# Designing an antibody against a Rhizobium acyltransferase

Our target is an acyltransferase from an unclassified Rhizobium, possibly just one domain of it. The site we are looking at combines short strands with the loops that join them, offering hydrophobic patches, charged side chains and exposed backbone.

Target sequence: MLRKLVVYAKGLALETRLRIFSVKTSGRLRVEGYSPIVENYGTMVFGRKISFRAQRKLPVLVKAKKGAVLTIGDGTFLNEGVSVVASQAIDIGRNCMIGDNAAIHDSHYHAVDEGDEISIAPIRIGNNVWIGRNALIFPGVQIGDHSVIGAGSIVTRSIPSHSVAAGNPARVIKRLSASDSFVRH

The binder is an antibody Fv, made of heavy (HC) and light (LC) variable domains.

Starting sequence: VH: EVQLVESGAEVKKPGASVKVSCKASGYTFTNSIIHWVRQAPGQRLEWMGWILTINGYPKYSQKFQDRVTITRDTSASTAYMELSSLRSEDTAIYYCARGGGSDSLHNIFRNFFRLDYWGQGTLVTVSS VL: QSALTQPASVSGSPGQSITISCTGTSSDVADFFEVSWFQQHPGKAPKLMLYDDSKRPSGVSSRFSGSKSGNTASLTISGLQAEDEADYYCSSQDADQNLVFGGGTKLTVL

Structure prediction before any mutation:
């Protein structure tokens, strides 16, 4: 049996489950290995040709809490162990590559100090963004188009377009010159 | 075809509140955000906040966060800005502006900060 | 002071090109997000002239062009015309998803 047929068949099965959770999708989903855990209690929209790769031990989690908005653009890839959890709003653009175990959470869930408010603020990931494995994206962060987040980075502040950022806290270490039409593979 | 039509001019006394409306047409209201921007006579543009119209999440300028409330009514395709505890320095034209258009929800933030269409402005005069 | 700095005024003669600068404040994290430019005639709402540093909305003349290098964005108006006399504002977001406007530049056409 062709591997492509299995990947798209699992994509079709996922698409059926997405309807049960009222997730809007534009089709041609691909699932390699274990299907993502998708929980929608808010508004969730998947673009066309979104791909998932996971193992049972490292599932992809995509969750929108009540009242939250979560969107993933065409052609974006989420690797095993990726966790995307929207408490207010997360927008991931087109043709992104989200590396294994990366976490994109728009809430810290708890106050840091007595009397502080819980940090919740929308996250925006642009188009053609590469988020390295084990990266953590903080509430309120925007990452501009064509940017690269180094593996293991802790992104606490927004990153402009066409930039490589890395570290804890992440800092821009290099500028990129990719054209608007460039797509990584 | 995109239009943002604001409510009429208002005259208020110090200490009062004002609520300006912004009715949107010509696009899907929930596919964008609405900014509120004011301009005192002879002064620069000053951002007050924005609202994500699909779920009502607001973001406020630090300067105004204690006095401004931004809301929306999706059934009326209308955003609102309410400014309380008015002072004479709040005399200004208050604009609403769309962040930018999107054909679908899965890129709702992409055009957030373009401000591609503006309301006509609402003059609010605060005088004793 | 504003996080975006513009000159208070610029002037030019009809047919000339002029450039208006918009400079962000420096920080430890890399600078300046995408810039929009607005034209405002007296008594009118602002009009979007450029977005994403250099892109024109439909209906905006190709005489208006934009660029960004380092911490400075520029609006260039070529073939200056009397109707170009207006106030010009740049805007950008900051690292916390706030919108920031420059102080505005009055363009006079002599």
């Amino acid at each position: 049996m062709l591997r492509k047929l299995v990947v798209y068949a699992k994509g079709l099965a996922l698409e059926t489950r997405l309807r049960i959770f009222s997730v809007k999708t534009s089709g041609r989903l691909r699932v390699e290995g274990y299907s993502p855990i998708v929980e929608n209690y808010g508004t969730m929209v998947f673009g066309r040709k979104i791909s998932f790769r996971a193992q049972r031990k490292l599932p992809v989690l995509v969750k929108a809490k009540k009242g939250a908005v979560l969107t993933i653009g065409d052609g974006t890839f989420l690797n095993e162990g990726v966790s995307v959890v929207a408490s207010q709003a997360i927008d991931i653009g087109r043709n992104c590559m989200i590396g294994d175990n990366a976490a994109i959470h728009d809430s810290h869930y708890h106050a840091v100090d007595e009397g502080d408010e819980i940090s919740i603020a929308p996250i925006r990931i642009g188009n053609n963004v590469w988020i390295g494995r084990n990266a953590l994206i903080f509430p309120g962060v925007q990452i501009g188009d064509h940017s690269v987040i180094g593996a293991g980075s802790i992104v606490t502040r927004s990153i402009p377009s066409h930039s490589v950022a890395a570290g804890n806290p992440a800092r821009v270490i290099k500028r990129l010159s990719a054209s608007d039409s460039f797509v990584r593979h | 075809e995109v239009q943002l039509v604001e409510s009429g001019a208002e005259v208020k006394k110090p200490g009062a509140s004002v609520k300006v409306s912004c009715k949107a047409s010509g696009y899907t209201f929930t596919n964008s955000i609405i900014h509120w921007v004011r301009q005192a006579p002879g002064q620069r543009l000053e951002w007050m906040g924005w609202i994500l119209t699909i779920n009502g999440y607001p973001k406020y300028s630090q300067k105004f966060q204690d006095r401004v409330t931004i809301t929306r009514d999706t059934s009326a395709s209308t955003a609102y800005m309410e400014l309380s505890s008015l002072r004479s320095e709040d005399t200004a034209i208050y604009y609403c502006a769309r962040g930018g258009g999107s054909d679908s929800l899965h890129n709702i933030f992409r055009n957030f900060f373009r401000l591609d269409y503006w309301g006509q402005g609402t003059l609010v005069t605060v005088s004793s | 002071q504003s996080a975006l700095t513009q000159p208070a005024s610029v002037s030019g003669s009809p047919g000339q090109s002029i450039t208006i600068s918009c400079t962000g404040t420096s920080s430890d994290v890399a600078d300046f997000f995408e810039v929009s430019w607005f034209q405002q005639h007296p008594g009118k709402a602002p009009k979007l002239m450029l977005y994403d540093d250099s892109k024109r909305p439909s209906g905006v003349s190709s005489r208006f062009s934009g660029s960004k290098s380092g911490n400075t964005a520029s609006l260039t108006i070529s073939g200056l015309q009397a109707e170009d006399e207006a106030d010009y504002y740049c805007s950008s977001q900051d690292a916390d998803q706030n919108l920031v406007f420059g102080g505005g530049t009055k363009l006079t056409v002599l």

Everything we say about binding comes from computed structures, and nothing is measured. Numbering runs sequentially along each chain. Antibody residues carry HC or LC, and all others belong to the target. We compare each variant with the baseline, the best design so far.

## 1. HC N55D

We begin in CDR-H2, where HC N55 rests against V69 and hydrogen-bonds to the backbone of Q88. Aspartate here is predicted to be severely damaging. The model finds no reliable binding pose. Aspartate has nearly the same shape, but it is charged and cannot donate a hydrogen bond, so it probably suits neither a backbone carbonyl nor the neighbouring valine.

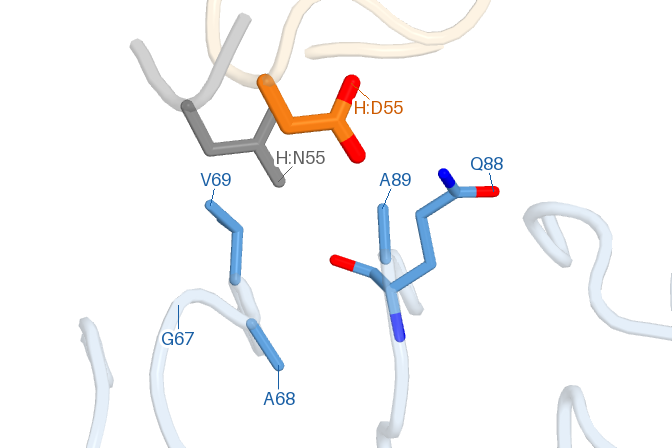
HC N55D near target G67, V69 and Q88, with the old side chain gray, the new one orange and target residues blue. Dashes in these pictures mark polar contacts in a single prediction; some don't hold up in repeat predictions, and the text doesn't count them.

## 2. HC F109A

In CDR-H3, HC F109 lies against A89, D91 and R124, and its backbone hydrogen-bonds to the last two. With alanine, the antibody is far less likely to bind, by the model. Again, no dependable pose emerges. Alanine could make the same backbone bonds, which suggests that side-chain bulk is needed to seat the loop.

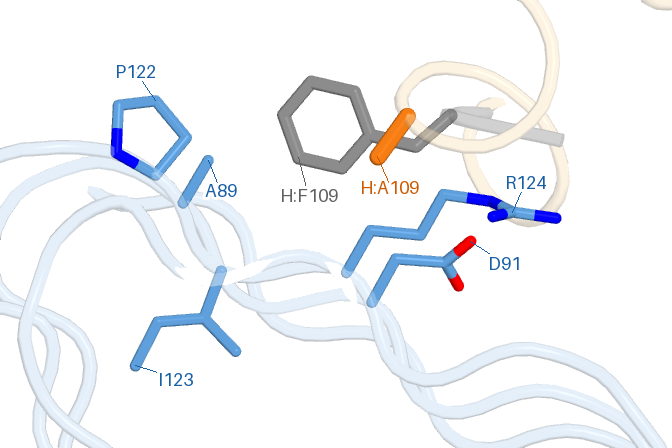
HC F109A beside target A89, D91 and R124.

## 3. LC K55T

LC K55, in CDR-L2, forms a salt bridge with D180. We replace it with threonine, and predicted affinity hardly moves, so the baseline stays. Threonine makes no lasting contact, while HC W50 now touches P122. The bridge seems dispensable, as charge pairs exposed to water often are.

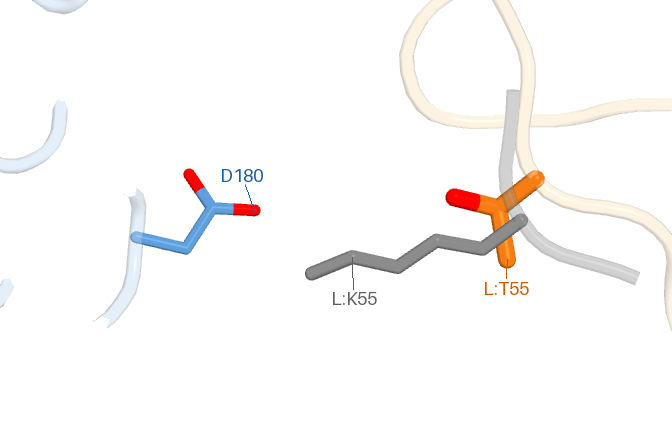
LC K55T with target D180.

## 4. HC F109L

Now leucine takes the place of the HC F109 ring that meets A89, D91 and R124. The substitution is predicted to be advantageous, and it enters the baseline.

Leucine keeps those neighbours and adds I90 and P122, though the backbone hydrogen bonds drop out. Elsewhere, HC R110 moves away from the like-charged R94, and the LC K55 salt bridge disappears. A branched side chain may fit these strands better than a flat ring, while supplying the bulk that alanine lacks.

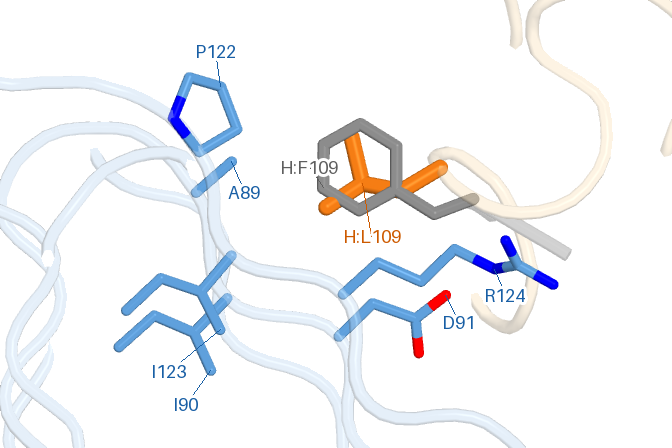
HC F109L among target A89, I90, D91, P122 and R124.

## 5. LC Q97I

LC Q97, in CDR-L3, hydrogen-bonds to the backbone of P122 and leans on Q142. With isoleucine, predicted affinity is lower, and we keep glutamine. The new side chain touches G140 and Q142 but cannot make the hydrogen bond, and HC L109 loses I90. Hydrophobic contact apparently does not repay the loss of a polar link.

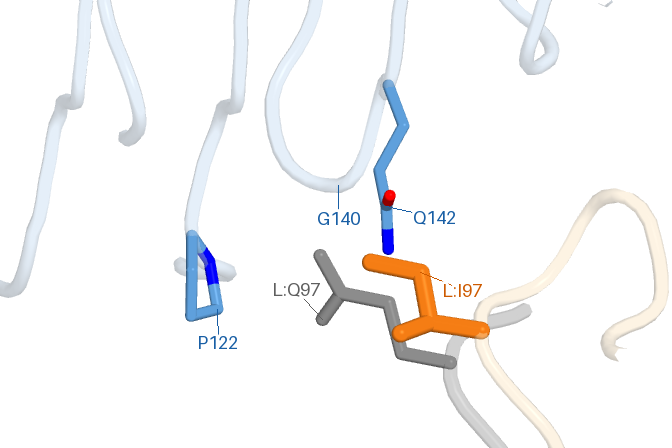
LC Q97I near target P122, G140 and Q142.

## 6. LC D96N

Next door, LC D96 only grazes R157. Removing its charge with asparagine is predicted to be tolerated, with no gain to carry forward. Asparagine has no stable target contact. The aspartate probably contributes little, despite the arginine nearby.

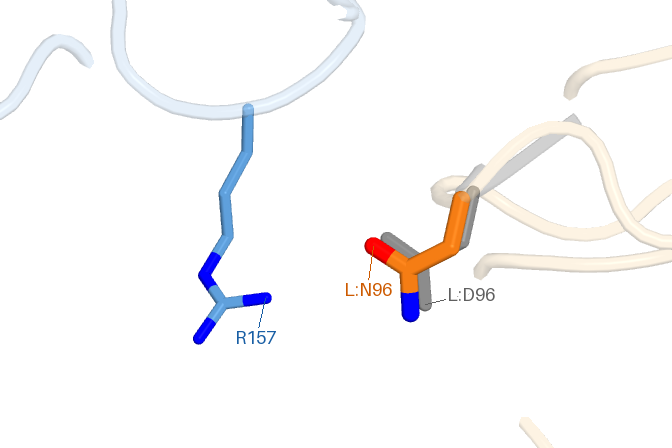
LC D96N with target R157.

## 7. HC Y57F

HC Y57, in CDR-H2, sits against Q88 and P122 and hydrogen-bonds to the backbone of I120. The phenylalanine variant is about as likely to bind, by the model, and tyrosine stays. The ring still meets Q88 and P122, so the hydroxyl and its bond look optional.

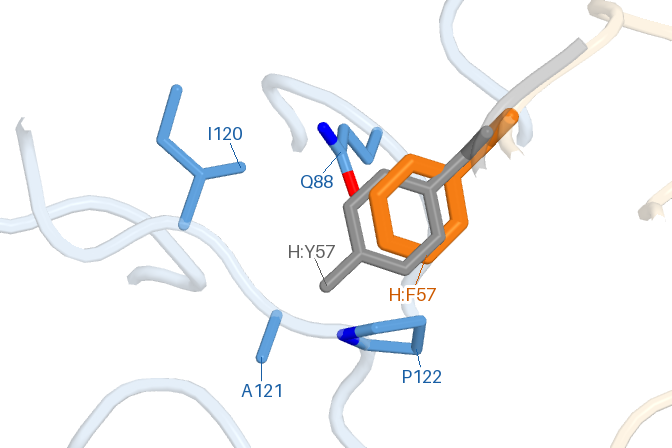
HC Y57F beside target Q88, I120 and P122.

## 8. HC I54Y, HC L109F and LC D28I

Here three substitutions arrive together. HC I54, which touches T43 and V69, becomes tyrosine. HC L109, lying on the patch around D91, returns to phenylalanine. LC D28, in CDR-L1 and without a regular partner, becomes isoleucine.

Predicted affinity is much lower, and we discard the set. There is no trustworthy pose to inspect. Tyrosine might crowd the V69 patch, but we cannot separate its effect from the others.

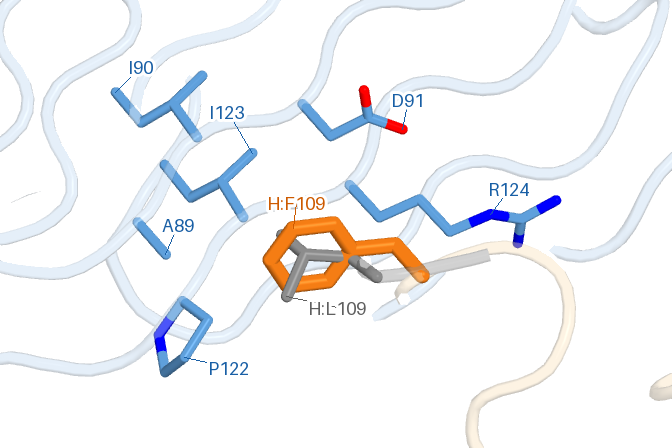
HC L109F among target A89, I90, D91, P122 and R124.

## 9. HC F113G, LC D28E and LC A95S

HC F113, in CDR-H3, becomes glycine, and LC D28 becomes glutamate; neither old residue has a persistent target contact. LC A95, whose backbone hydrogen-bonds to S158, becomes serine. This variant is far more likely to bind, by the model, and all three substitutions join the baseline.

LC E28 forms a salt bridge with R157, plausibly thanks to its longer reach. LC S95 bonds through its backbone to both Q142 and S158. HC G113 stays clear of the target, yet its loop engages differently. The backbones of HC N107 and HC I108 now bond to D91, and HC N107 also bonds to N127, while HC L109 gives up A89 and I90. Glycine may let the loop settle against the strand, but no single substitution can take the credit.

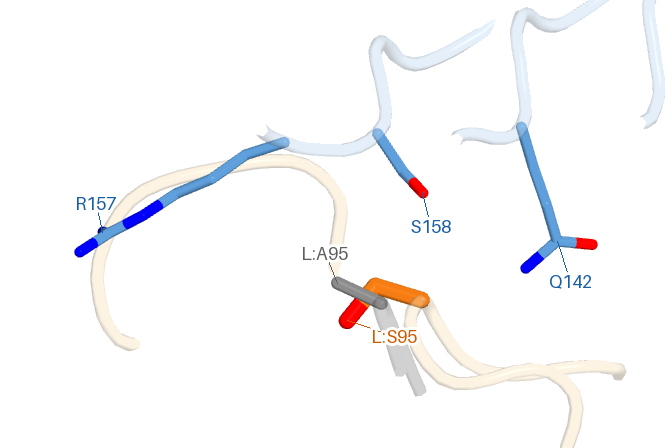
LC A95S near target Q142, R157 and S158.

## 10. HC R110L

HC R110 forms a salt bridge with D145, bonds through its backbone to D91, and lies against R124 despite their shared charge. Leucine is predicted to be very damaging, so arginine remains. The replacement touches R124 and G126, but the bridge and backbone bond are gone, as is the HC N107 bond to N127. Pairing with D145 seems to matter more than relieving repulsion from R124.

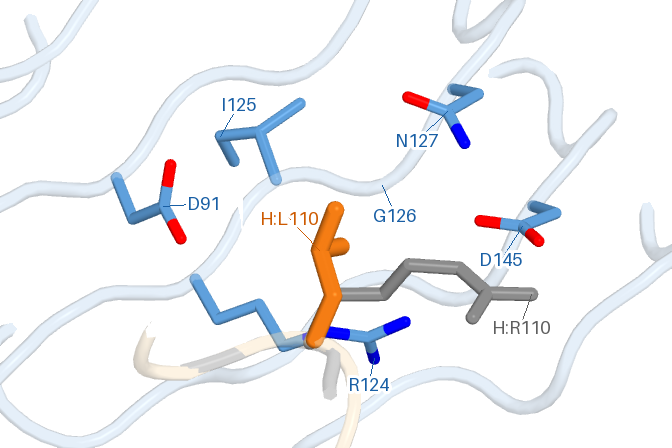
HC R110L among target D91, R124, G126 and D145.

## 11. HC N55S

In this baseline, HC N55 touches V69 and hydrogen-bonds to the backbones of G67 and Q88. Shortening it to serine gives much lower predicted affinity, and we keep asparagine.

Serine bonds to Q88 but loses G67 and V69. The pose shifts, and HC L109 lets go of D91. Taken with the aspartate result, this suggests that the position needs both the reach and the hydrogen-bond donor of an amide.

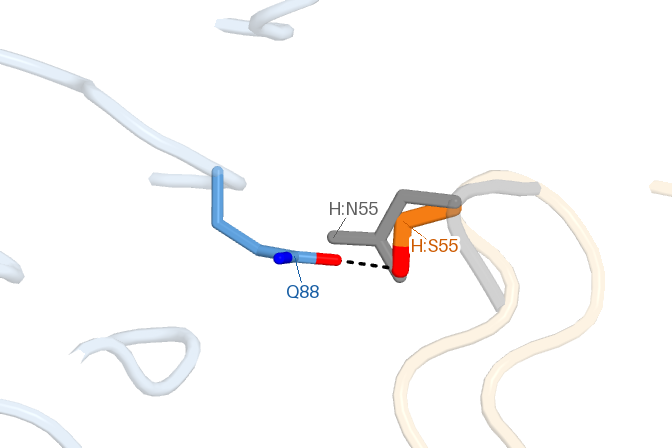
HC N55S beside target Q88, with the old binder laid onto the new pose.

## 12. HC I54L, HC N107F and LC E28Y

HC I54, resting on V69, becomes leucine. HC N107, bonded to D91 and N127, becomes phenylalanine. LC E28, paired with R157, becomes tyrosine. Together they are predicted to be highly damaging, and none is retained.

HC L54 touches T43 and V69, HC F107 lies against R94, and LC Y28 merely brushes S158 and P160. Trading the hydrogen bonds and salt bridge for aromatic contacts is a plausible cause, though the individual costs are unknown.

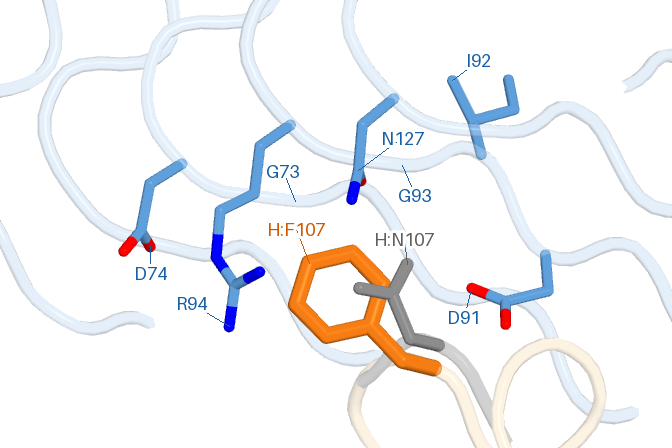
HC N107F near target D91, R94 and N127.

## 13. LC F33H

LC F33, in CDR-L1, covers Q142, G144 and I159. By the model, histidine makes the antibody much less likely to bind, so the baseline holds. The new ring meets S158, I159 and P160 instead, and hydrogen bonds from HC N107 and HC R110 are lost. A smaller, more polar ring probably fills the surface over G144 less well.

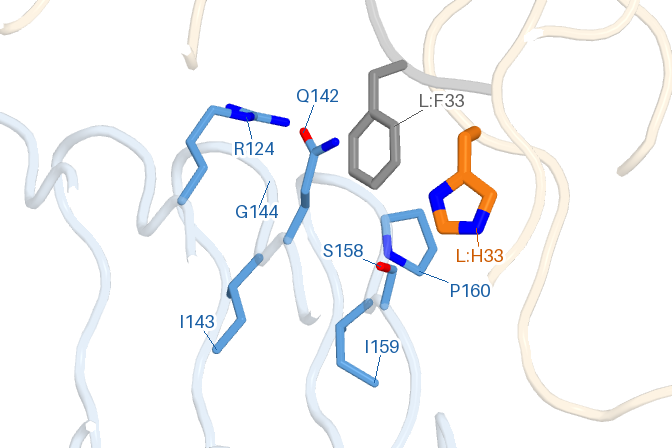
LC F33H among target Q142, G144, S158, I159 and P160.

## 14. LC E34R

LC E34 forms a salt bridge with R124 while sitting near the like-charged D145. We reverse its charge with arginine. Predicted affinity falls steeply, and glutamate stays.

Arginine does pair with D145, but the R124 bridge goes, along with the bonds from HC N107 and HC I108 to D91. With R124 and HC R110 already in this region, another positive charge may unsettle the network.

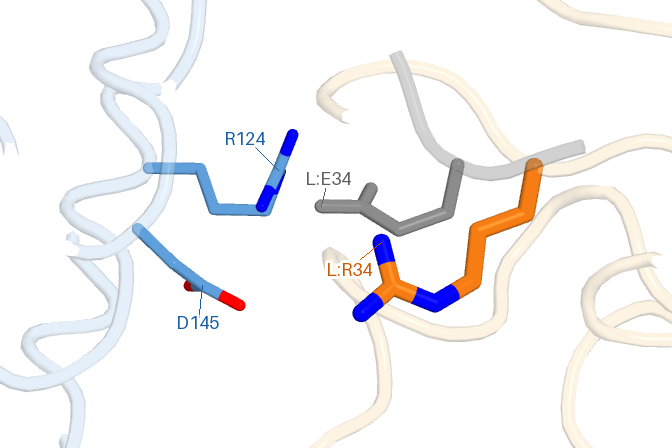
LC E34R with target R124 and D145.

## 15. HC L105T

HC L105, in CDR-H3, only skims T43, V45, T71 and D91. The threonine variant is far less likely to bind, by the model, and is set aside.

Threonine has no consistent target contact. HC H106 loses V45 and HC R110 loses its bond to D91, although LC D31 and LC K55 gain salt bridges with R175 and D180. Leucine's faint contacts do not explain so large an effect; perhaps it supports the loop's shape.

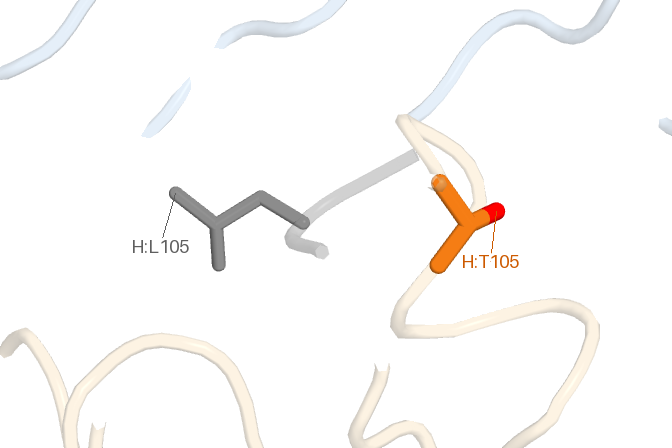
HC L105T, with the old binder laid onto the new pose and no target residue close enough to draw.

## 16. HC L52F, HC L109T and LC F33W

HC L52, lightly touching V69 and A89 from CDR-H2, becomes phenylalanine. HC L109, against D91 and R124, becomes threonine. LC F33, over Q142, G144 and I159, becomes tryptophan. The combination is predicted to be strongly damaging, leaving the baseline unchanged.

HC F52 reaches A89 and P122, while HC Y57 loses P122. HC T109 adds a hydrogen bond to D91 but leaves R124, and LC W33 exchanges I159 for I143. HC N107 also loses its bonds. The larger rings may displace their neighbours, or threonine may be too small; this variant cannot tell us which.

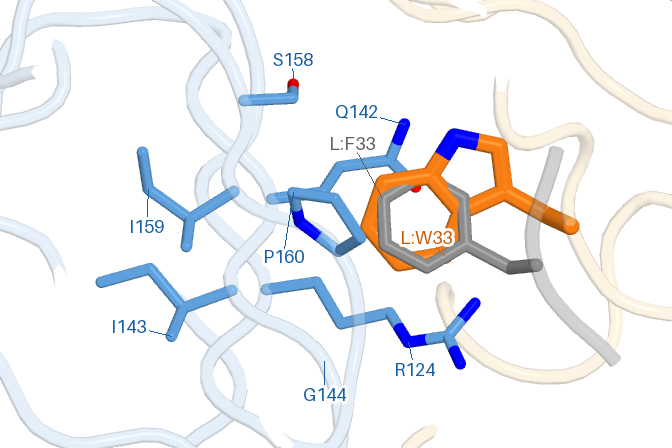
LC F33W near target Q142, I143, G144 and I159.

## 17. HC R110I

We replace HC R110, the partner of D145 and neighbour of D91 and R124, with isoleucine. Predicted affinity is much lower, so we retain arginine. Isoleucine keeps the backbone bond to D91 and touches D91 and R124. Like leucine, however, it cannot pair with D145, and HC N107 again loses N127. The missing salt bridge is the likeliest shared cause.

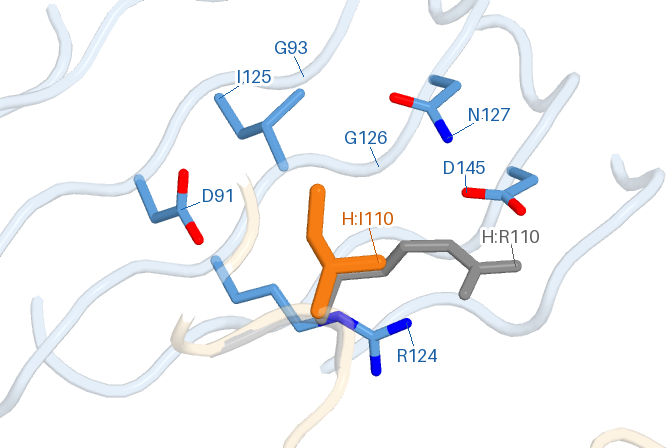
HC R110I among target D91, R124, N127 and D145.

## The resulting design

The best design is variant 9, carrying HC F109L, HC F113G, LC D28E and LC A95S. Its predicted affinity is far higher than the starting antibody's, and the model is confident in its interface.

Final sequence: VH: EVQLVESGAEVKKPGASVKVSCKASGYTFTNSIIHWVRQAPGQRLEWMGWILTINGYPKYSQKFQDRVTITRDTSASTAYMELSSLRSEDTAIYYCARGGGSDSLHNILRNFGRLDYWGQGTLVTVSS VL: QSALTQPASVSGSPGQSITISCTGTSSEVADFFEVSWFQQHPGKAPKLMLYDDSKRPSGVSSRFSGSKSGNTASLTISGLQAEDEADYYCSSQDSDQNLVFGGGTKLTVL

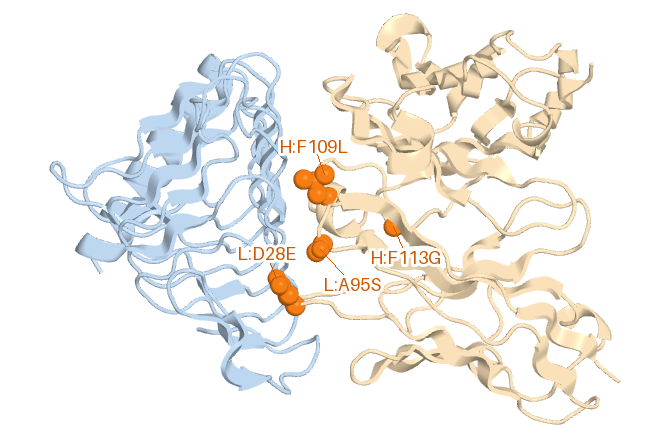
The whole final complex, with the target pale blue, the binder pale orange and side chains that differ from the start as orange spheres.

## What this target wants

The predictions favor a CDR-H3 whose backbone, from HC N107 to HC R110, hydrogen-bonds to D91. HC 109 needs hydrophobic bulk, with leucine preferred to phenylalanine, and leucine also beats threonine at HC 105. Around R124 and D145, the model prefers complementary charges: glutamate at LC 34 and arginine at HC 110.

On either side, it favors amides that reach target backbone, asparagine at HC 55 and glutamine at LC 97, plus phenylalanine at LC 33 over G144. Glycine at HC 113, glutamate at LC 28 facing R157, and serine at LC 95 are supported as a set.

The lysine at LC 55, the charge at LC 96 and the hydroxyl at HC 57 appear negotiable. The predictions argue against shrinking HC 109 to alanine, charging or shortening HC 55, reversing the charge at LC 34, and replacing the polar links at HC 110 or LC 97 with hydrophobic contact.